Client: My target is a bacterial transcriptional regulator of the ArsR family: MRFDELIHQPTRLRIMAYLRGLGTEAQVEFGTLQKALELTEGNLSRHLSKLEEAGYVAIEKGYSGKRPRTWIRLTGTGADAFDRHLAALEALAQQARSQRAPTENRSREETHEDR

The starting binder is this nanobody: EVQLLESGGGLVQAGDSLRLSCAASGRTFRNYFMGWFRQAPGKEREFVAAINWSGDRTYYADSVKGRFTISRDNAKNTVYLQMNSLKPEDTAIYYCAAIRDVAIRRYREAEQYNYWGQGTQVTVSS

Predicted complex (target, then binder):
């Protein structure tokens, strides 16, 4: 199972995880997302552009009065890609745990039998 | 701070078309994300369609895609629902609704909408 290199970048991973938690039918306003992830405006904008180019997020631009507002939604394609990436991370973590040194487990000593 | 009034409902035959209007009072209409919901007897209100403030993004329930068109005229403070190829299962009270600006928008969920009209009855006979 291969990692998604676009998603695996730490900032984009955090963006995708946040949006996956909201679900594909929710839209979050840019400033709210920025504040939640503690990112600069430029940093968030750059990473969102990369995710949009891959089809993982959809960006809706609009206005409130004269003030521009931007809304971000996870696409179905992005949700599937994130779930596959998370599954790859989980598989790697399981592999590392099953290779633990025998003296650590007891919790730990009896678990040299492989499962 | 916005009041919504639906009109244009009525009794029609299957296959007919009908156009609903939702007139909004208030000077901030153009700032509202607008939706249409419907409620058949004995059922929960369900999402039909939504439109963003400028009209350049529209959203539809799967059951109405290709048959219904939502539009808005911000100069007239009005949202429209054009309903074509009507079926008996489209029979319901149709409600116009509005969301003001929110940080997280879930336009398919009726609980997200702050303002509601009184509804207009649409009945489609076979």
């Amino acid at each position: 199972m291969r990692f998604d290199e676009l998603i695996h970048q730490p900032t984009r991973l955090r963006i995708m995880a946040y949006l996956r938690g909201l679900g594909t039918e929710a839209q979050v306003e840019f400033g709210t997302l920025q504040k939640a992830l503690e990112l600069t405006e430029g940093n968030l904008s750059r990473h969102l552009s990369k995710l949009e180019e891959a089809g993982y997020v959809a960006i809706e631009k609009g206005y409130s009065g004269k003030r521009p507002r931007t809304w971000i939604r996870l696409t179905g394609t992005g949700a599937d890609a994130f779930d596959r990436h998370l599954a790859a991370l989980e598989a790697l973590a399981q592999q590392a745990r099953s290779q633990r040194a025998p003296t650590e487990n007891r919790s730990r000593e009896e678990t040299h039998e492989d499962r | 701070e916005v009041q919504l009034l639906e009109s244009g409902g009525g009794l029609v035959q299957a296959g007919d078309s009908l156009r609903l209007s939702c007139a909004a009072s208030g000077r901030t209409f153009r700032n509202y994300f607008m939706g249409w919901f419907r409620q058949a007897p004995g059922k929960e209100r369900e999402f039909v369609a939504a439109i963003n403030w400028s009209g350049d993004r529209t959203y539809y329930a799967d059951s109405v895609k290709g048959r219904f068109t939502i539009s808005r005229d911000n100069a007239k403070n009005t949202v429209y629902l054009q309903m074509n190829s009507l079926k008996p299962e489209d029979t319901a009270i149709y409600y116009c609704a509005a969301i003001r600006d929110v940080a997280i928008r879930r336009y398919r969920e009726a609980e997200q909408y702050n303002y509601w009209g009184q509804g207009t009855q649409v009945t489609v006979s076979s």

Where do they meet?

Consultant: The site includes target residues L22 to T32, a strand and loop from E60 to K66, and W71 and R73 on another strand. Numbering runs sequentially along each chain, with no antibody scheme. The binder's CDR3 makes backbone hydrogen bonds with target Q27 and E29, CDR2 gathers around target E60, and CDR1 reaches target G65. All the structures and binding effects we discuss are computed, not measured.

Client: What does the mutant D56S/R106Y do?

Consultant: It ranks far lower than the start, with no reliable pose. In CDR3, R106 originally hydrogen-bonds to the backbone of target L22 and rests against A26, while D56 in CDR2 only grazes target K61. Losing the arginine seems the likelier cause, but the mutations are not separated.

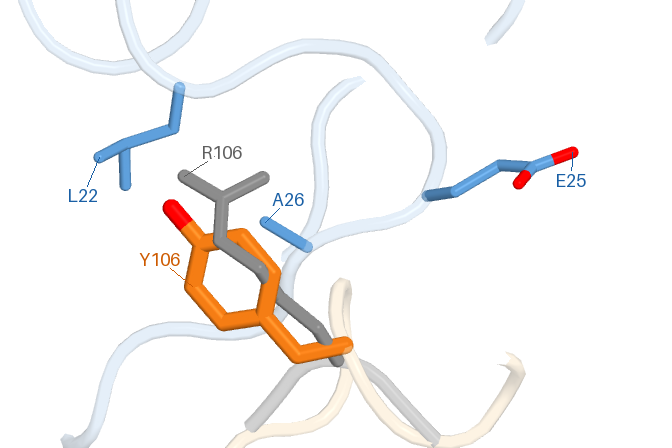
R106Y overlaid on the earlier pose, with the old side chain gray, the new one orange, and target L22, E25 and A26 blue. The close-ups each come from a single predicted structure, whose polar contacts are dashed; the text follows the consensus of the predictions, so the two can differ.

Client: How about R100A/A103Q, both in CDR3?

Consultant: Computed binding goes up, and this becomes the running best. R100 has no lasting contact, whereas A100 forms a backbone hydrogen bond with target G65. Q103 keeps the alanine's backbone bond to target E29 and its packing against T32. Elsewhere, binder Y59 loses its hydrogen bonds to target Q27 and E60. The new backbone bond may help, but neither mutation can take the credit alone.

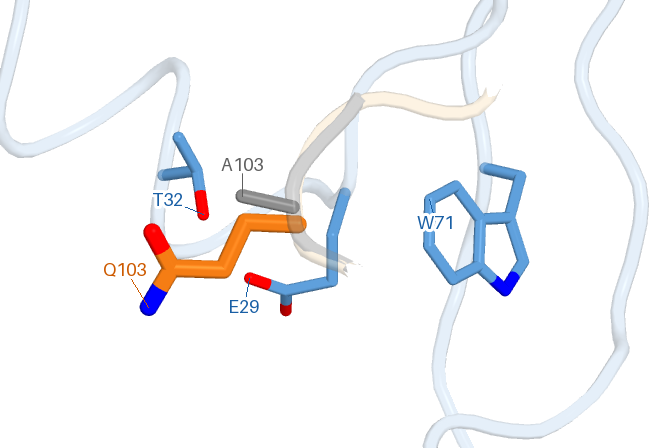
A103Q with target E29, T32 and W71.

Client: What if R105T is added to that?

Consultant: It is predicted to destabilize the complex severely. In the running best, this CDR3 arginine pairs its backbone with target Q27 and lies against W71. The mutant has no dependable pose, perhaps because a short, branched threonine cannot reach the tryptophan ring.

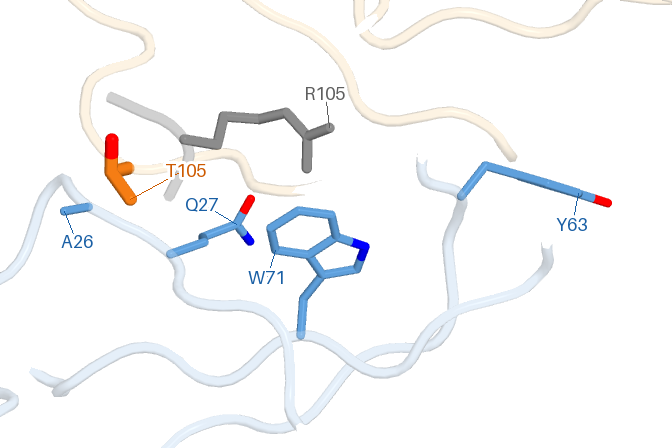
R105T laid onto the earlier pose, near target A26, Q27, Y63 and W71.

Client: And A100V/D101V?

Consultant: That ranks far below the running best, and its placement is uncertain. A100 bonds to target G65 through the backbone, and D101 hydrogen-bonds to target S64. Valine has no polar side chain, and two branched residues might distort this stretch of CDR3, though either mutation could be responsible.

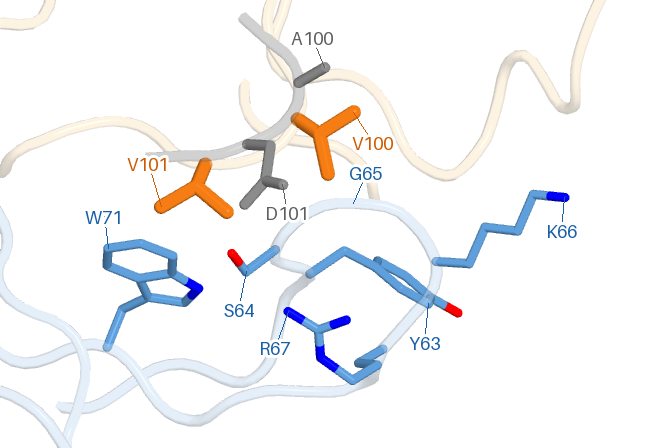
A100V/D101V on the earlier pose, beside target Y63, S64, G65 and K66.

Client: What happens with N31F/Y59S?

Consultant: Computed binding drops sharply, and no convincing pose emerges. N31 in CDR1 sits against target Y63, while Y59 in CDR2 only brushes target Q27 and E60. One position gains bulk as the other loses it, and I cannot divide the blame.

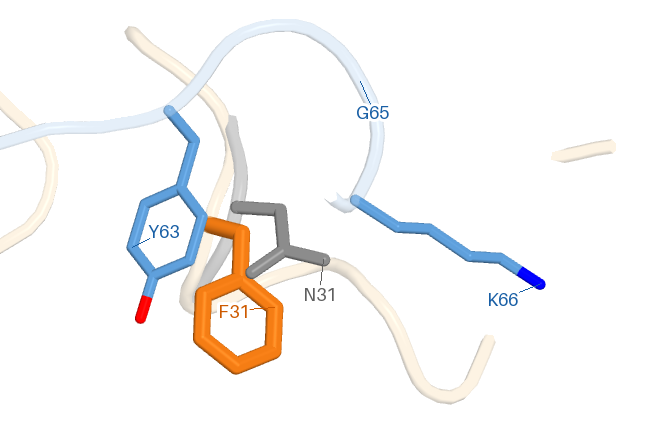
N31F superimposed on the earlier pose, with target Y63, G65 and K66.

Client: What about V102S by itself?

Consultant: It ranks far lower, without a settled pose. V102 hydrogen-bonds to target S64 through its backbone, which serine could also do, so that contact does not explain the loss. The nonpolar valine may help hold CDR3 in shape.

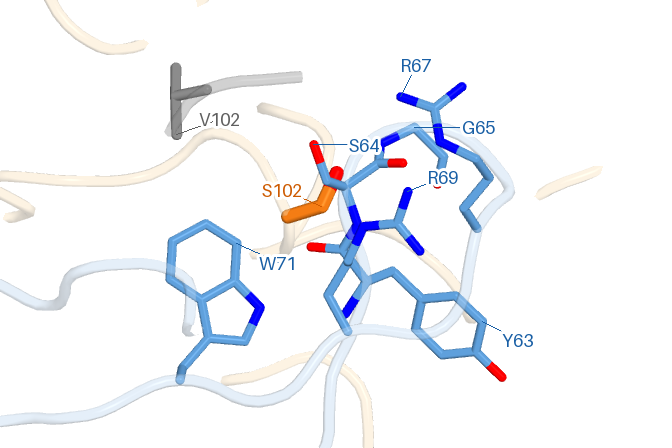
V102S placed on the earlier pose, near target Y63, S64, R69 and W71.

Client: How does A100Y fare?

Consultant: Computed binding is about unchanged, so A100 stays. Tyrosine keeps the backbone bond to target G65 and adds packing there, and binder Y59 regains its hydrogen bond to target Q27. There is evidently room for a ring, but the extra contacts bring no clear gain.

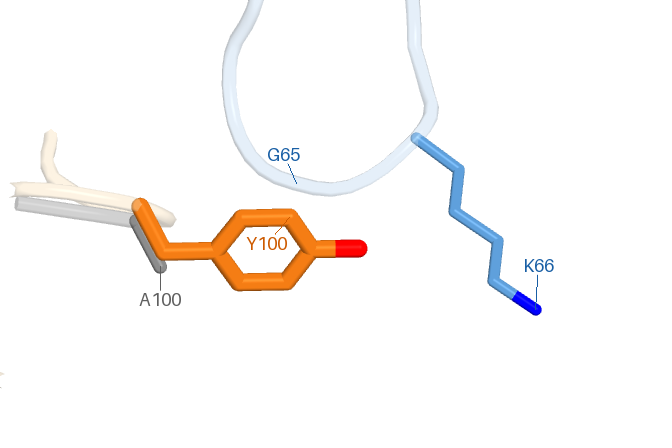
A100Y beside target G65 and K66.

Client: And R106I?

Consultant: It is predicted to destabilize the complex. Isoleucine still rests on target A26, but its hydrocarbon side chain cannot replace the arginine's hydrogen bond to the target L22 backbone. That suggests packing alone is not enough here.

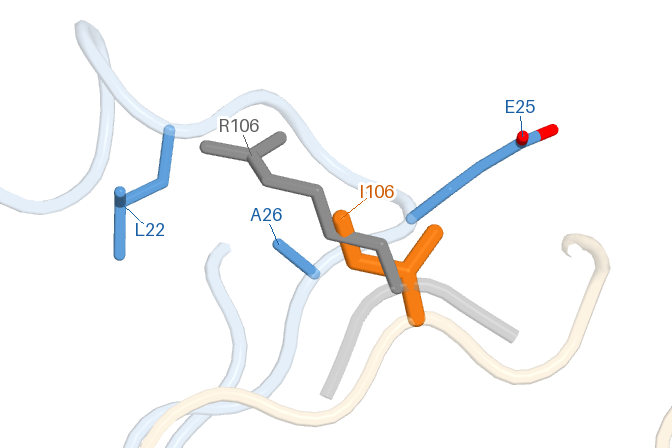
R106I with target L22, E25 and A26.

Client: What does Y59N do?

Consultant: The mutant ranks lower. The tyrosine's light touch on target Q27 and E60 gives way to no persistent contact at all. So little is lost that the explanation is tentative, but a small polar residue may fill this part of CDR2 poorly.

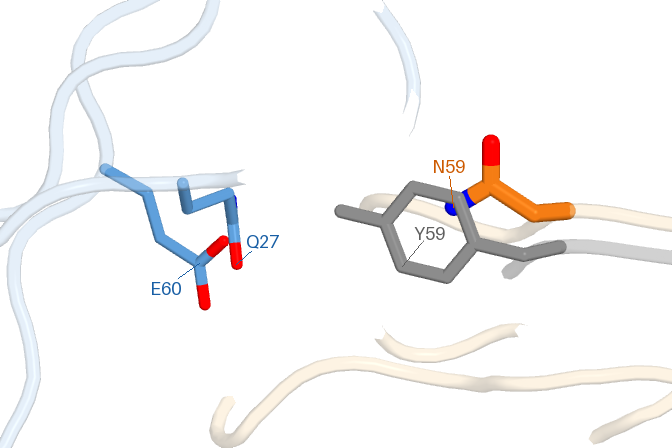
Y59N with target Q27 and E60.

Client: Back at position 105, what about R105N?

Consultant: Computed binding falls steeply. With no trustworthy pose, nothing shows that the backbone bond to target Q27 or the packing on W71 survives. Asparagine, like threonine, is short and polar, and probably a poor substitute for the long hydrocarbon stem of arginine.

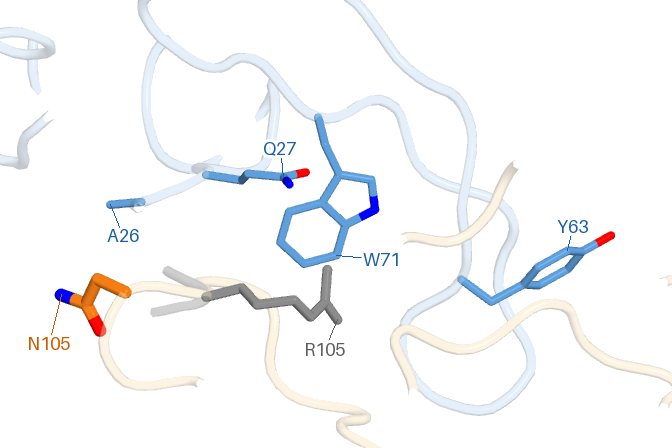
R105N with target A26, Q27, Y63 and W71.

Client: And the pair N31R/R106G?

Consultant: It ranks far lower and finds no reliable placement. The mutations replace the asparagine lying against target Y63 and remove the side chain that engages target L22 and A26. Glycine may also loosen CDR3. This fits the other losses at binder position 106, although N31R could contribute.

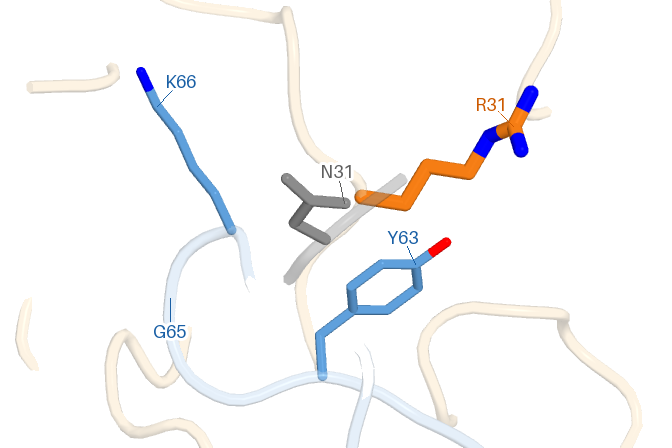
N31R overlaid on the earlier pose, near target Y63, G65 and K66.

Client: How does R105M compare?

Consultant: It is predicted to stabilize the complex greatly, and becomes the running best. Methionine keeps both the backbone bond to target Q27 and the packing on W71, so the contacts alone do not explain the gain. Given the threonine and asparagine results, I infer that this spot favors a long, flexible side chain, and that methionine reaches the ring without the cost of partly burying a charge.

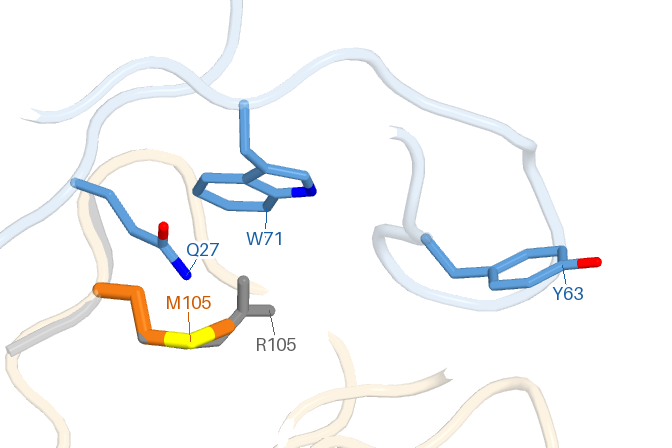
R105M with target Q27, Y63 and W71.

Client: From there, what does R57E/R108D do?

Consultant: Computed binding goes far down, leaving no credible pose. R57 in CDR2 sits near the like-charged target R73, so reversing its charge looks reasonable. But R108 in CDR3 packs against target E25 and forms a salt bridge with it, and aspartate would put two negative charges together. That repulsion is a plausible cause, though neither mutation is isolated.

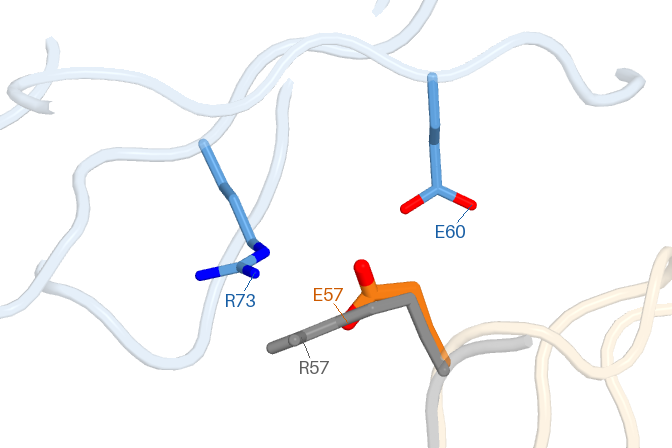
R57E laid onto the earlier pose, with target E60 and R73.

Client: What about Y59I?

Consultant: It ranks higher and is carried forward as the running best. Tyrosine only skims target E60 and R73, and isoleucine only skims target E25. The larger change is at binder R57, which gains a hydrogen bond to target Q27, a salt bridge with E60 and packing against R73. Isoleucine may give that arginine room while keeping nonpolar bulk that asparagine lacks.

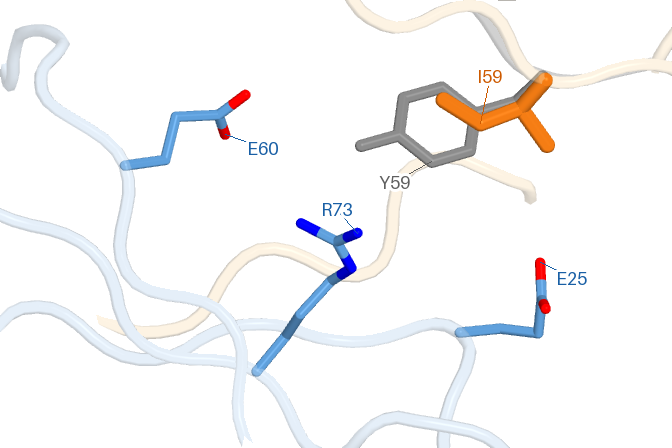
Y59I with target E25, E60 and R73.

Client: And R108Y?

Consultant: It ranks about level, so R108 remains. Tyrosine gives up the salt bridge with target E25 but still lies against that residue. A positive charge therefore seems dispensable here, provided the packing is kept.

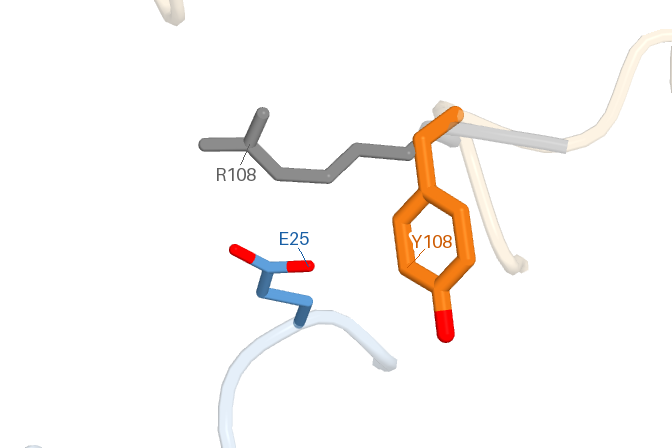
R108Y beside target E25.

Client: What does N31L change?

Consultant: Computed binding hardly moves, and N31 is retained. Leucine keeps the contact with target Y63 and adds one with K66. The position appears to tolerate a medium-sized nonpolar residue without rewarding it.

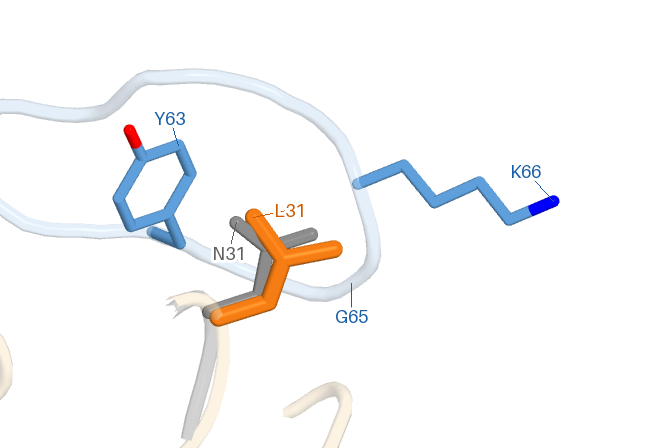
N31L with target Y63, G65 and K66.

Client: How about N52Y, in CDR2?

Consultant: It is predicted to destabilize the complex. N52 hydrogen-bonds to target E60 and packs against it. Tyrosine touches both target E60 and Q27, but its hydrogen bond goes to Q27. Binder R57 also loses its bond to Q27 and its salt bridge with E60. The ring probably disrupts this polar network, at a cost that outweighs ending the close approach of binder D56 to the like-charged E60.

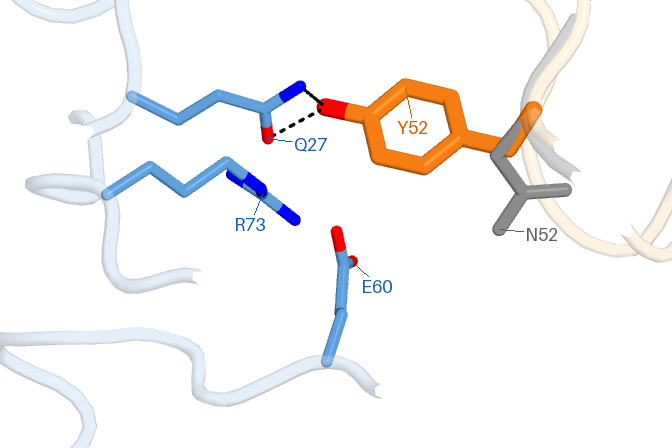
N52Y with target Q27, E60 and R73.

Client: Which design is best overall?

Consultant: The one carrying Y59I/R100A/A103Q/R105M, which ranks far higher than the start and has a confidently predicted interface. Its sequence is: EVQLLESGGGLVQAGDSLRLSCAASGRTFRNYFMGWFRQAPGKEREFVAAINWSGDRTIYADSVKGRFTISRDNAKNTVYLQMNSLKPEDTAIYYCAAIADVQIMRYREAEQYNYWGQGTQVTVSS

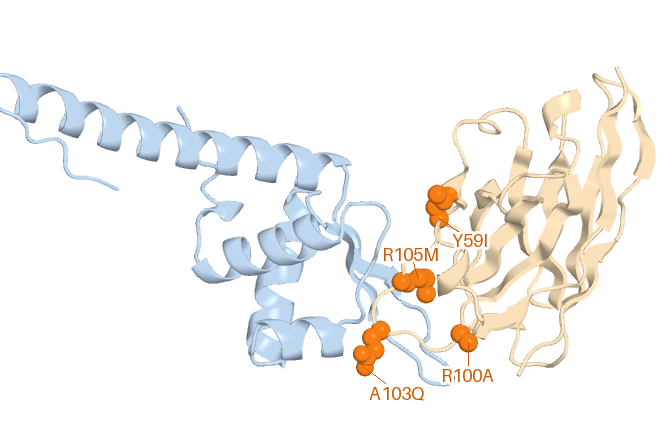
The whole final complex, with the target pale blue, the binder pale orange, and side chains that differ from the start as orange spheres.

Client: So what does this target want from a binder?

Consultant: The predictions favor a CDR3 whose backbone bonds to target G65, S64, E29 and Q27, from binder positions 100, 102, 103 and 105 respectively. The clearest side-chain preference is at 105, for a long, nonpolar methionine against target W71. They also favor valine at 102 and an arginine at 106 that can bond to the target L22 backbone. Keeping binder D101 for target S64 looks prudent, though that evidence comes from a double mutant.

In CDR2, they favor N52 and R57 engaging target E60, with isoleucine nearby at 59. Binder W53 lies against target E60, G62, Y63 and W71, but no mutant tests it. Binder positions 31, 100 and 108 each accept a quite different residue with little change in computed binding.

The things to avoid are short polar residues at 59, 102 and 105, tyrosine at 52, losing the hydrogen bond from 106, and probably a negative charge facing target E25.